The target is a ribosomal RNA adenine dimethylase domain-containing protein from Planctomycetia, and the sequence used may be only one domain of it.

Target sequence: MLKARTIFRQFLKSPNKVGAVAPSSRYLANGMLDELSWDTLTNVVEYGPGTGAISRHLLKRIEPHQRLFAVELNDQFIPVLQQKLPELEVFNESVSDIRAICDREQVDFVDAIVSGLPWTAFPEPLQEELMNATLSVLADRGQFVTFAYVHGLPLQNAKRFRKRLKDTFSEVSISPVVWRNVPPAIFYSCRK

Starting binder sequence: MTEREKEIAYSFISGFAEDLKSDPNATDEDKQELKDLADAVENGDISFDDFKAEVEEYIAERL

Here is the predicted structure of the unmutated complex.
């Protein structure tokens, strides 16, 4: 009893072991990227690459005729991404500005968006702003793929986000649990 | 459980705990579910297959 409670509390206090630091595994990243219709993609955008866990798998999939860029608000990640993934084009800007970024880069529409953003942690007005911006750049029948940790799915903020996706996109699917991810996750696969 | 399976289970439990602390809508029932699941894992009263089934059932009932 005392031993078990001590072990549990130690895991809760260790961010490396508790999912407070939650880099995507290759299993989650490849599951998400397998949803994309690669043969038809021209422009691909990653939201919130962080330390590049999904980005490195995106770079392996991109062909010379395709364009990939990432949008990362947190400037602390920019040097990390530049060192680890120098071939990744990263804009240190907000996703709320994605239409302006696309206009500047002469990208009319984006065919697929892969998001690492913590959507369920955002206040509802911010979710709405970011989703409206996303829709302004996403092509007809364009894809939006994002993940969520299993431990949050039953909570009200996750239920509200799930409803937003279903109200926004013509198709929304939820993957099986990726149990090999730490922590376990699912991904939403959406089509405009 | 194997050491890898425990790592997965503990990562879920810890993430659940953090989500409940951060969610102003979290209920006492949510907190009790966390405690029951954490106790089962720590006491060795649950296999990993049963842990996965419990988690999937809990999610499905609340979707």
């Amino acid at each position: 009893m005392l031993k078990a409670r001590t072990i549990f509390r130690q895991f809760l206090k260790s961010p490396n072991k508790v999912g407070a630091v939650a880099p995507s595994s290759r299993y989650l990243a490849n599951g998400m990227l397998d949803e994309l219709s690669w043969d038809t993609l021209t422009n691909v955008v990653e939201y919130g690459p962080g330390t590049g866990a999904i980005s490195r798998h995106l770079l392996k999939r991109i062909e010379p005729h395709q364009r990939l860029f990432a949008v990362e608000l947190n400037d602390q990640f920019i040097p990390v991404l530049q060192q680890k993934l120098p071939e990744l084009e990263v804009f240190n800007e907000s996703v709320s500005d994605i239409r302006a970024i696309c206009d500047r880069e002469q990208v009319d529409f984006v065919d697929a968006i892969v998001s690492g953003l913590p959507w369920t942690a955002f206040p509802e007005p911010l979710q709405e702003e970011l989703m409206n911006a996303t829709l302004s750049v996403l092509a007809d029948r364009g894809q939006f793929v994002t993940f969520a940790y299993v431990h949050g799915l039953p909570l009200q903020n996750a239920k509200r986000f799930r409803k937003r996706l279903k109200d926004t996109f013509s198709e929304v699917s939820i993957s099986p649990v990726v149990w090999r991810n730490v922590p376990p996750a699912i991904f939403y696969s959406c089509r405009k | 459980m194997t050491e890898r399976e425990k790592e997965i289970a503990y990562s879920f439990i810890s993430g659940f705990a953090e989500d409940l602390k951060s969610d102003p809508n979290a209920t006492d029932e949510d907190k009790q579910e966390l405690k029951d699941l954490a106790d089962a894992v720590e006491n060795g009263d649950i296999s990993f297959d049963d842990f996965k089934a419990e988690v999937e059932e809990y999610i499905a009932e609340r979707l």

Every structure and every binding outcome described here was computed by a model; none was measured.

## Step 1: I8W + K52V

The first step put tryptophan in place of I8 on the binder's helix 1 and valine in place of K52 on its helix 3. The double mutant is predicted to bind far worse than the starting design, which stayed the working design. I8 had packed against the target's W179 and P184, and K52 had also lain against W179. With both changed, the model could not place the binder with confidence, so the new contacts cannot be read. One plausible reason is size: tryptophan is much bulkier than isoleucine and may not fit a site already filled by W179 and P184. The step does not separate that from the loss of the lysine.

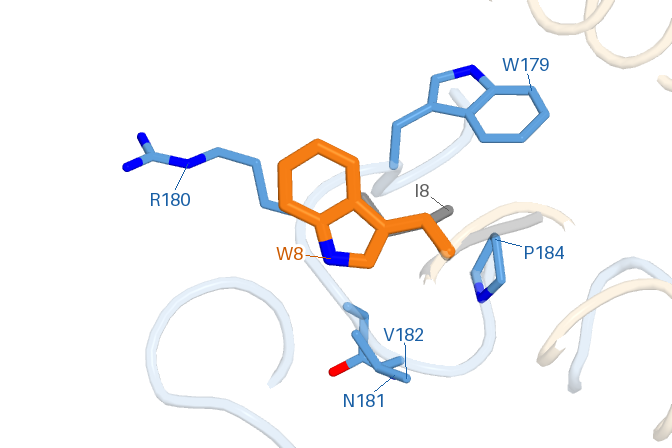
Close-up of I8W laid onto the earlier design's pose, with the old side chain in gray, the new one in orange and the target's W179, R180, N181, V182 and P184 in blue. Each close-up shows one of several predicted models, with close polar atoms joined by dashes; the text goes by what most predictions agree on, which may be fewer bonds.

## Step 2: S14R + F51Y + E56L

Here S14 on helix 1 became arginine, while on helix 3 F51 became tyrosine and E56 became leucine. Predicted affinity decreases by a large margin, and the starting design was kept. E56 had both hydrogen-bonded to the target's W179 and packed against it; L56 kept only the packing. Y51 rested on W179 more firmly than F51 had. S14 had only grazed the target's F11 and V18, and R14 found no lasting partner. The binder also shifted in its modelled pose. Leucine's side chain cannot hydrogen-bond, which may have contributed, but three mutations share this result.

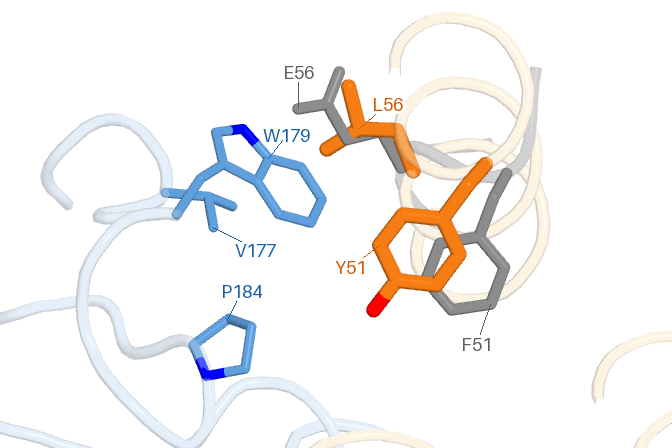
Close-up of F51Y and E56L with the target's V177, W179 and P184.

## Step 3: F16Y + A17M + D19R

All three mutations fell on helix 1: tyrosine at F16, methionine at A17 and arginine at D19. By the model, this variant is far less likely to bind than the starting design, so it was dropped. D19 had hydrogen-bonded to the target's H151 and to the backbone of G152, and had packed on L155. R19 still lay against H151 and L155, but both hydrogen bonds were gone. Y16 gained packing on H151, P154 and L155, M17 just reached the target's L12, and the pose moved. The swap from a negative to a positive charge at position 19 is a likely contributor, though the step cannot isolate it.

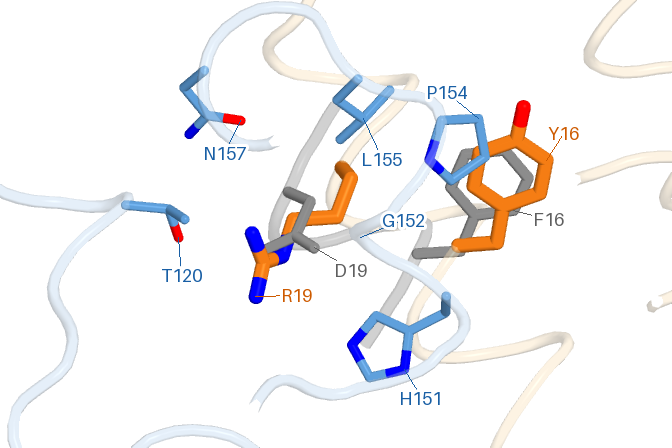
Close-up of F16Y and D19R with the target's T120, H151, G152, P154, L155 and N157.

## Step 4: R4E + S22Q + L63M

This step placed glutamate at R4 near the start of helix 1, glutamine at S22 near its end, and methionine at L63, the binder's last residue. The triple mutant is predicted to bind better than the starting design, and it became the working design. R4 had hydrogen-bonded to the backbone of the target's R180; E4 formed a salt bridge with R180 instead. M63 kept L63's packing on the target's R162 and added L153. Q22 made no real contact, brushing N16 at most. Pairing opposite charges at R180 probably helped, but the longer side chain at 63 may have done so too.

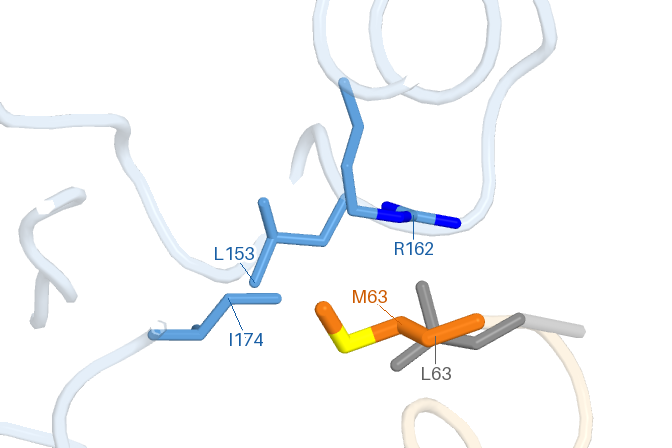
Close-up of L63M with the target's L153, R162 and I174.

## Step 5: E4N + I13E

Next, the new E4 was changed to asparagine, and I13, further along helix 1, to glutamate. Predicted affinity decreases relative to the working design, which was left unchanged. N4 lost the salt bridge with the target's R180 and had only a faint touch on V182. Position 13 had no lasting target contact before or after. The pose shifted: the binder's F12 and F16 picked up packing, while G15 lost its backbone hydrogen bond to H151, and I59 and R62 came away from P154. Asparagine carries no charge to pair with an arginine, which fits the result, although I13E may have played a part.

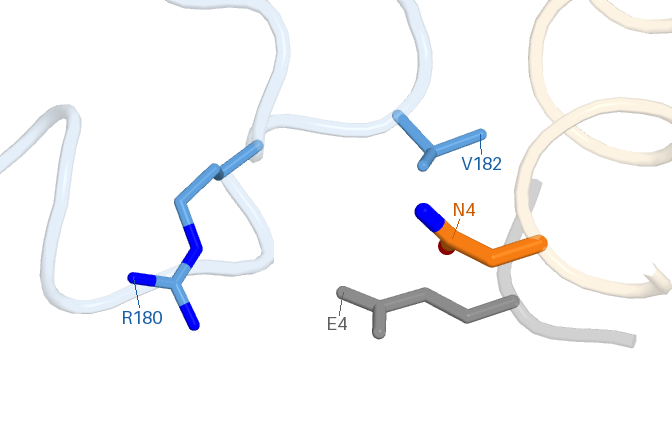
Close-up of E4N with the target's R180 and V182.

## Step 6: F16I + A17Q

Two neighbors on helix 1 changed together, F16 to isoleucine and A17 to glutamine. The pair is predicted to bind worse, and the working design stood. Locally the contacts grew: I16 packed on the target's H151, which F16 had only grazed, and Q17 packed on the target's F8. Elsewhere, the shifted pose cost G15's backbone hydrogen bond to H151, F51's packing on W179 and E56's hydrogen bond to W179. The local gains probably did not repay those losses, but which mutation moved the binder is unclear.

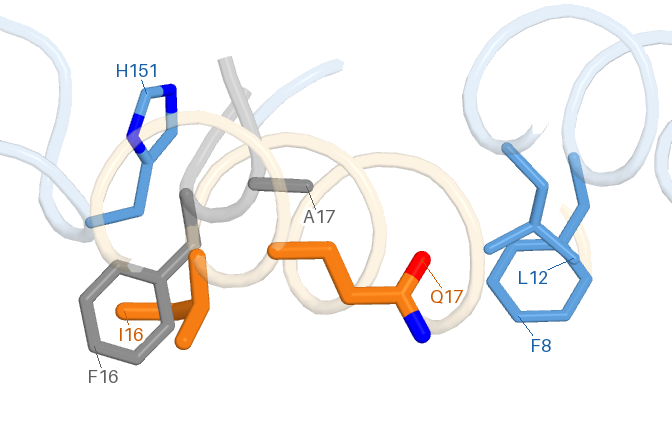
Close-up of F16I and A17Q with the target's F8, L12 and H151.

## Step 7: S14E + F48Y

Glutamate replaced S14 on helix 1, and tyrosine replaced F48 at the start of helix 3. By the model, the variant is about as likely to bind as the working design, so it was not carried forward. Neither S14 nor E14 had a lasting target contact, and both F48 and Y48 only skimmed the target's W179. The one gain was D23 of the binder packing on L155. Both positions appear to lie at the margin of the interface, which would explain why so little changed.

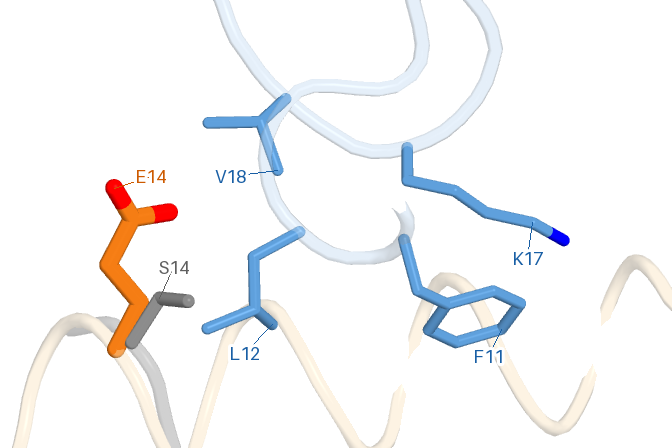
Close-up of S14E with the target's F11, L12, K17 and V18.

## Step 8: I13F + E18R

On helix 1, I13 became phenylalanine and E18 became arginine. This variant is predicted to bind worse than the working design, which remained in place. F13 gained packing on the target's F11, and D23 of the binder gained packing on L155, while position 18 touched nothing steadily in either form. The pose shifted as well. On contacts alone this looks like a gain, so the contacts do not explain the result.

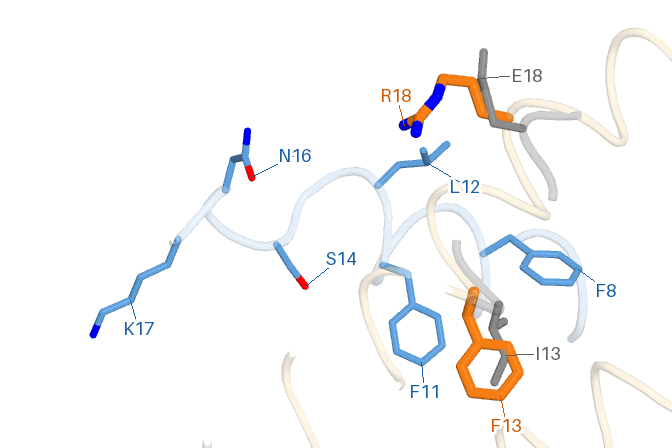
Close-up of I13F and E18R with the target's F8, F11, L12, S14, N16 and K17.

## Step 9: D19E + E42V

D19 on helix 1 was lengthened to glutamate, and E42 on helix 2 became valine. Predicted affinity is essentially unchanged, and the working design was retained. D19 hydrogen-bonded to the target's H151 and the backbone of G152; E19 packed on H151, G152 and L155 without those hydrogen bonds. G15's backbone hydrogen bond to H151 also disappeared, while V42 gained packing on the target's F8. Glutamate keeps the negative charge of aspartate, which may be why the change was tolerated, though V42's new contact could have offset a loss.

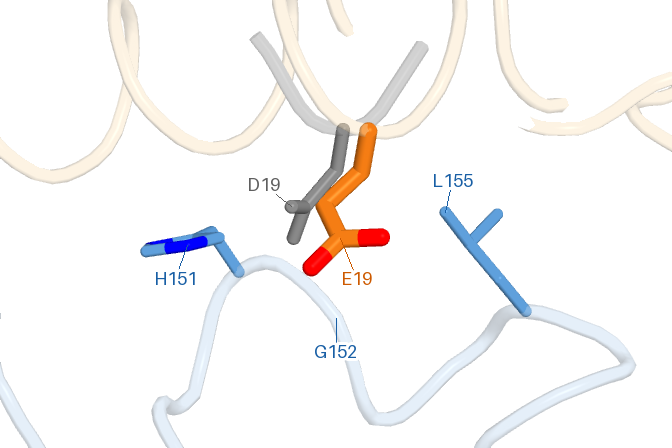
Close-up of D19E with the target's H151, G152 and L155.

## Step 10: E7D + L20V + I59A

Three side chains were trimmed: E7 to aspartate and L20 to valine on helix 1, and I59 to alanine on helix 3. The result is predicted to bind far worse, and the working design did not change. I59 had packed on the target's V150, L153 and P154; A59 only brushed V150 and L153. D7 kept a trace of E7's packing on V182, and V20 lost the slight touch L20 had on L155. The pose shifted, and R62's backbone hydrogen bond to K159 was lost. Alanine is too small to cover the nonpolar surface that isoleucine covered, probably a large part of the problem, but the three mutations were not tested apart.

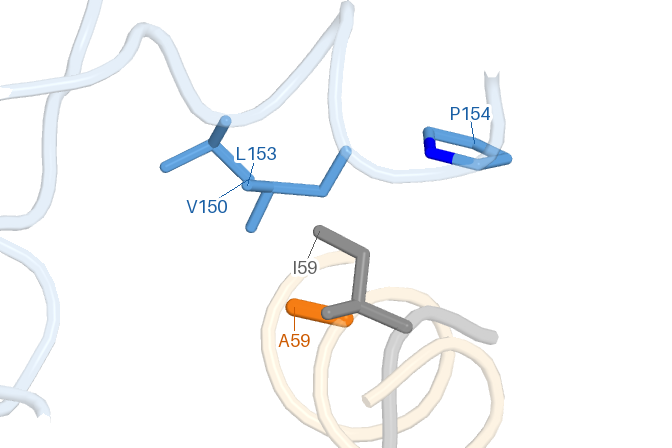
Close-up of I59A with the target's V150, L153 and P154.

## Step 11: F12L + G15A

On the face of helix 1 that meets H151, F12 became leucine and G15 became alanine. The pair is less likely to bind than the working design, by the model, and was set aside. L12 still packed on the target's V150 and H151 and even added W179 and P184. A15 packed on H151, but the backbone hydrogen bond G15 had made there was gone. Contacts from E7 to V182, S11 to P183 and F51 to W179 were lost too. Leucine has no aromatic ring to set against H151, which may matter, but the change at 15 could equally be responsible.

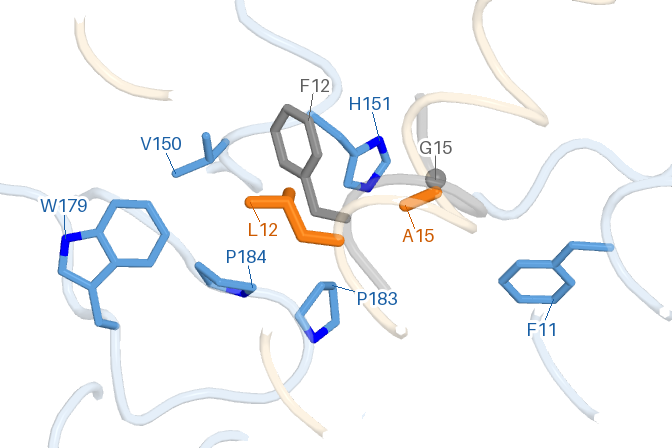
Close-up of F12L and G15A with the target's F11, V150, H151, W179, P183 and P184.

## Step 12: S14A + Q22I + I59L

This step set alanine at S14, isoleucine at Q22 and leucine at I59. Predicted affinity decreases, and the working design was kept. L59 held on to the target's V150 and P154 but lost L153. A14 gained packing on the target's I7, while I22 lost even the faint touch Q22 had on N16. With the pose shifted, F12 gained P184 and D23 gained L155, but M63 lost R162. Leucine is as nonpolar as isoleucine but differently branched, so shape may count at position 59; the other two mutations leave that open.

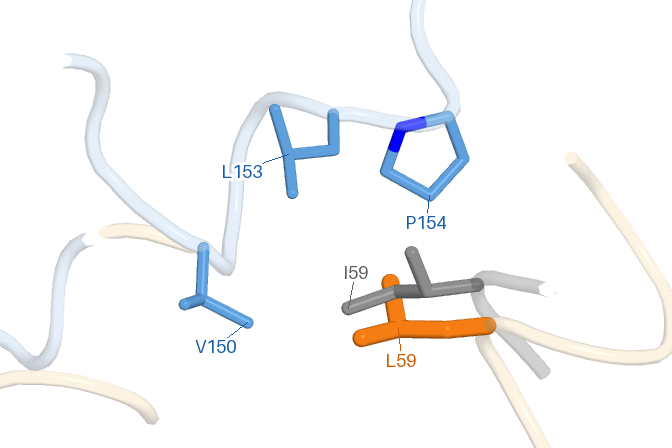
Close-up of I59L with the target's V150, L153 and P154.

## Step 13: F16M + E18G

Methionine replaced F16, and glycine replaced E18, both on helix 1. The model expects binding about equal to that of the working design, which carried on unaltered. M16 packed on the target's H151, where F16 had made only a light touch, and G18 skimmed P15. E42 of the binder also gained packing on the target's F8. Methionine is, like phenylalanine, large and nonpolar, a reasonable explanation for its being tolerated.

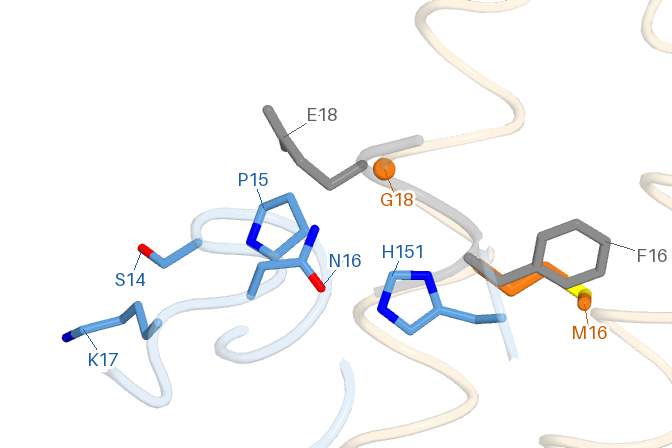
Close-up of F16M and E18G with the target's S14, P15, N16, K17 and H151.

## Step 14: D19S + E42A + V55T

Serine went in at D19, alanine at E42 and threonine at V55 on helix 3. The triple mutant is predicted to bind worse, leaving the working design as it was. S19 only grazed the target's H151 and L155, with the hydrogen bonds to H151 and G152 gone, and G15's backbone hydrogen bond to H151 went with them. T55 still packed on W179, and position 42 had no lasting contact in either form. Serine is shorter than aspartate and carries no charge, so the change at 19 is the likeliest cause, though not a proven one.

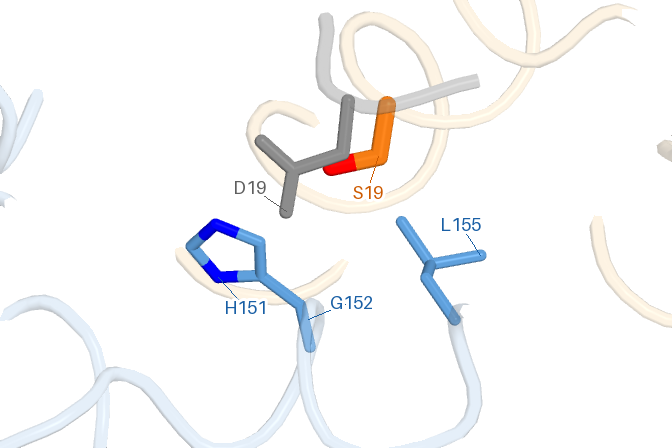
Close-up of D19S with the target's H151, G152 and L155.

## Step 15: E42Q + E56I

E42 on helix 2 became glutamine, and E56 on helix 3 became isoleucine. Predicted affinity stays about the same, and the working design was not replaced. I56 kept the packing on the target's W179 but gave up the hydrogen bond, and F51 lost its own packing there. F12 gained P184, and D23 gained L155. Position 42 remained without a lasting contact. Nonpolar packing on W179's large aromatic side chain may make up for the missing hydrogen bond.

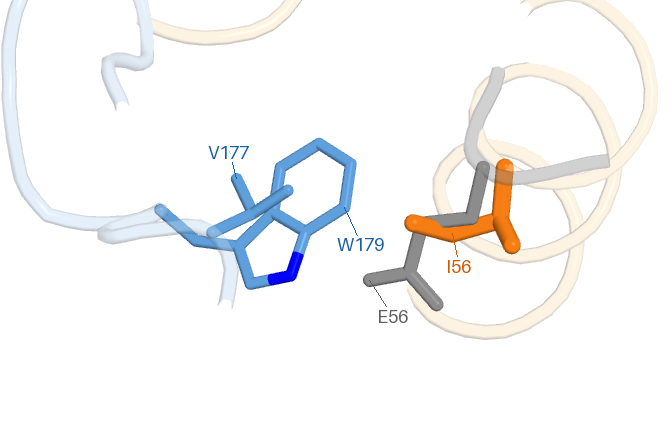
Close-up of E56I with the target's V177 and W179.

## Step 16: F12Y + K31R

The last step changed F12 on helix 1 to tyrosine and K31 on helix 2 to arginine. The variant is predicted to bind better than the working design and took its place. Y12 kept F12's packing on the target's V150 and H151 and added P184. Position 31 had no lasting target contact before or after. Tyrosine keeps the aromatic ring while adding a polar group, which may suit this mixed surface; the contacts point to position 12, but K31R was never tested alone.

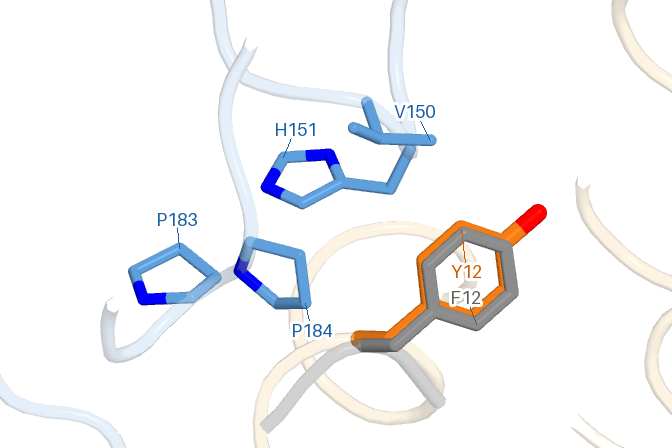
Close-up of F12Y with the target's V150, H151, P183 and P184.

The working design after step 16 is the best of the run, and it is predicted to bind far better than the starting design. It differs by R4E, F12Y, S22Q, K31R and L63M.

Final binder sequence: MTEEEKEIAYSYISGFAEDLKQDPNATDEDRQELKDLADAVENGDISFDDFKAEVEEYIAERM

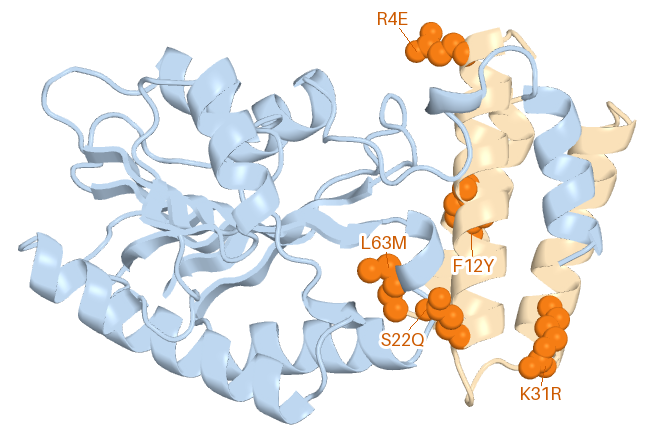
The whole final complex, with the target in pale blue, the binder in pale orange and the side chains that differ from the start shown as orange spheres.

## What this target wants from a binder

The predictions favor a binder that lays two helices across the target's H151, P154, W179 and P184. On helix 1, position 4 favors a negative charge facing R180: glutamate was in the better design, and the variant with neutral asparagine fell back. Position 12 favors an aromatic side chain against V150 and H151, with tyrosine ahead of phenylalanine. Position 19 favors an acid near H151 and L155; glutamate was tolerated, while the variants with serine and arginine lost ground. Position 16 accepted phenylalanine or methionine, but the variants with isoleucine or tyrosine did worse.

On helix 3, position 59 favors isoleucine against V150, L153 and P154, and the variants with alanine or leucine both did worse. Positions 51, 52, 55 and 56 gather around W179. At 56 the hydrogen bond seems dispensable, since isoleucine held level, although leucine appeared in a much weaker combination. At the end of the chain, methionine at 63 reaches L153, R162 or I174, depending on the model.

What to avoid, as far as these predictions go, is tryptophan at position 8, a positive charge at 19, a small side chain at 59, and mutations that cost G15 its backbone hydrogen bond to H151, though one variant without that bond held level. Most of these mutations were tested in combination, so each lesson is a lead to test alone, not a settled rule.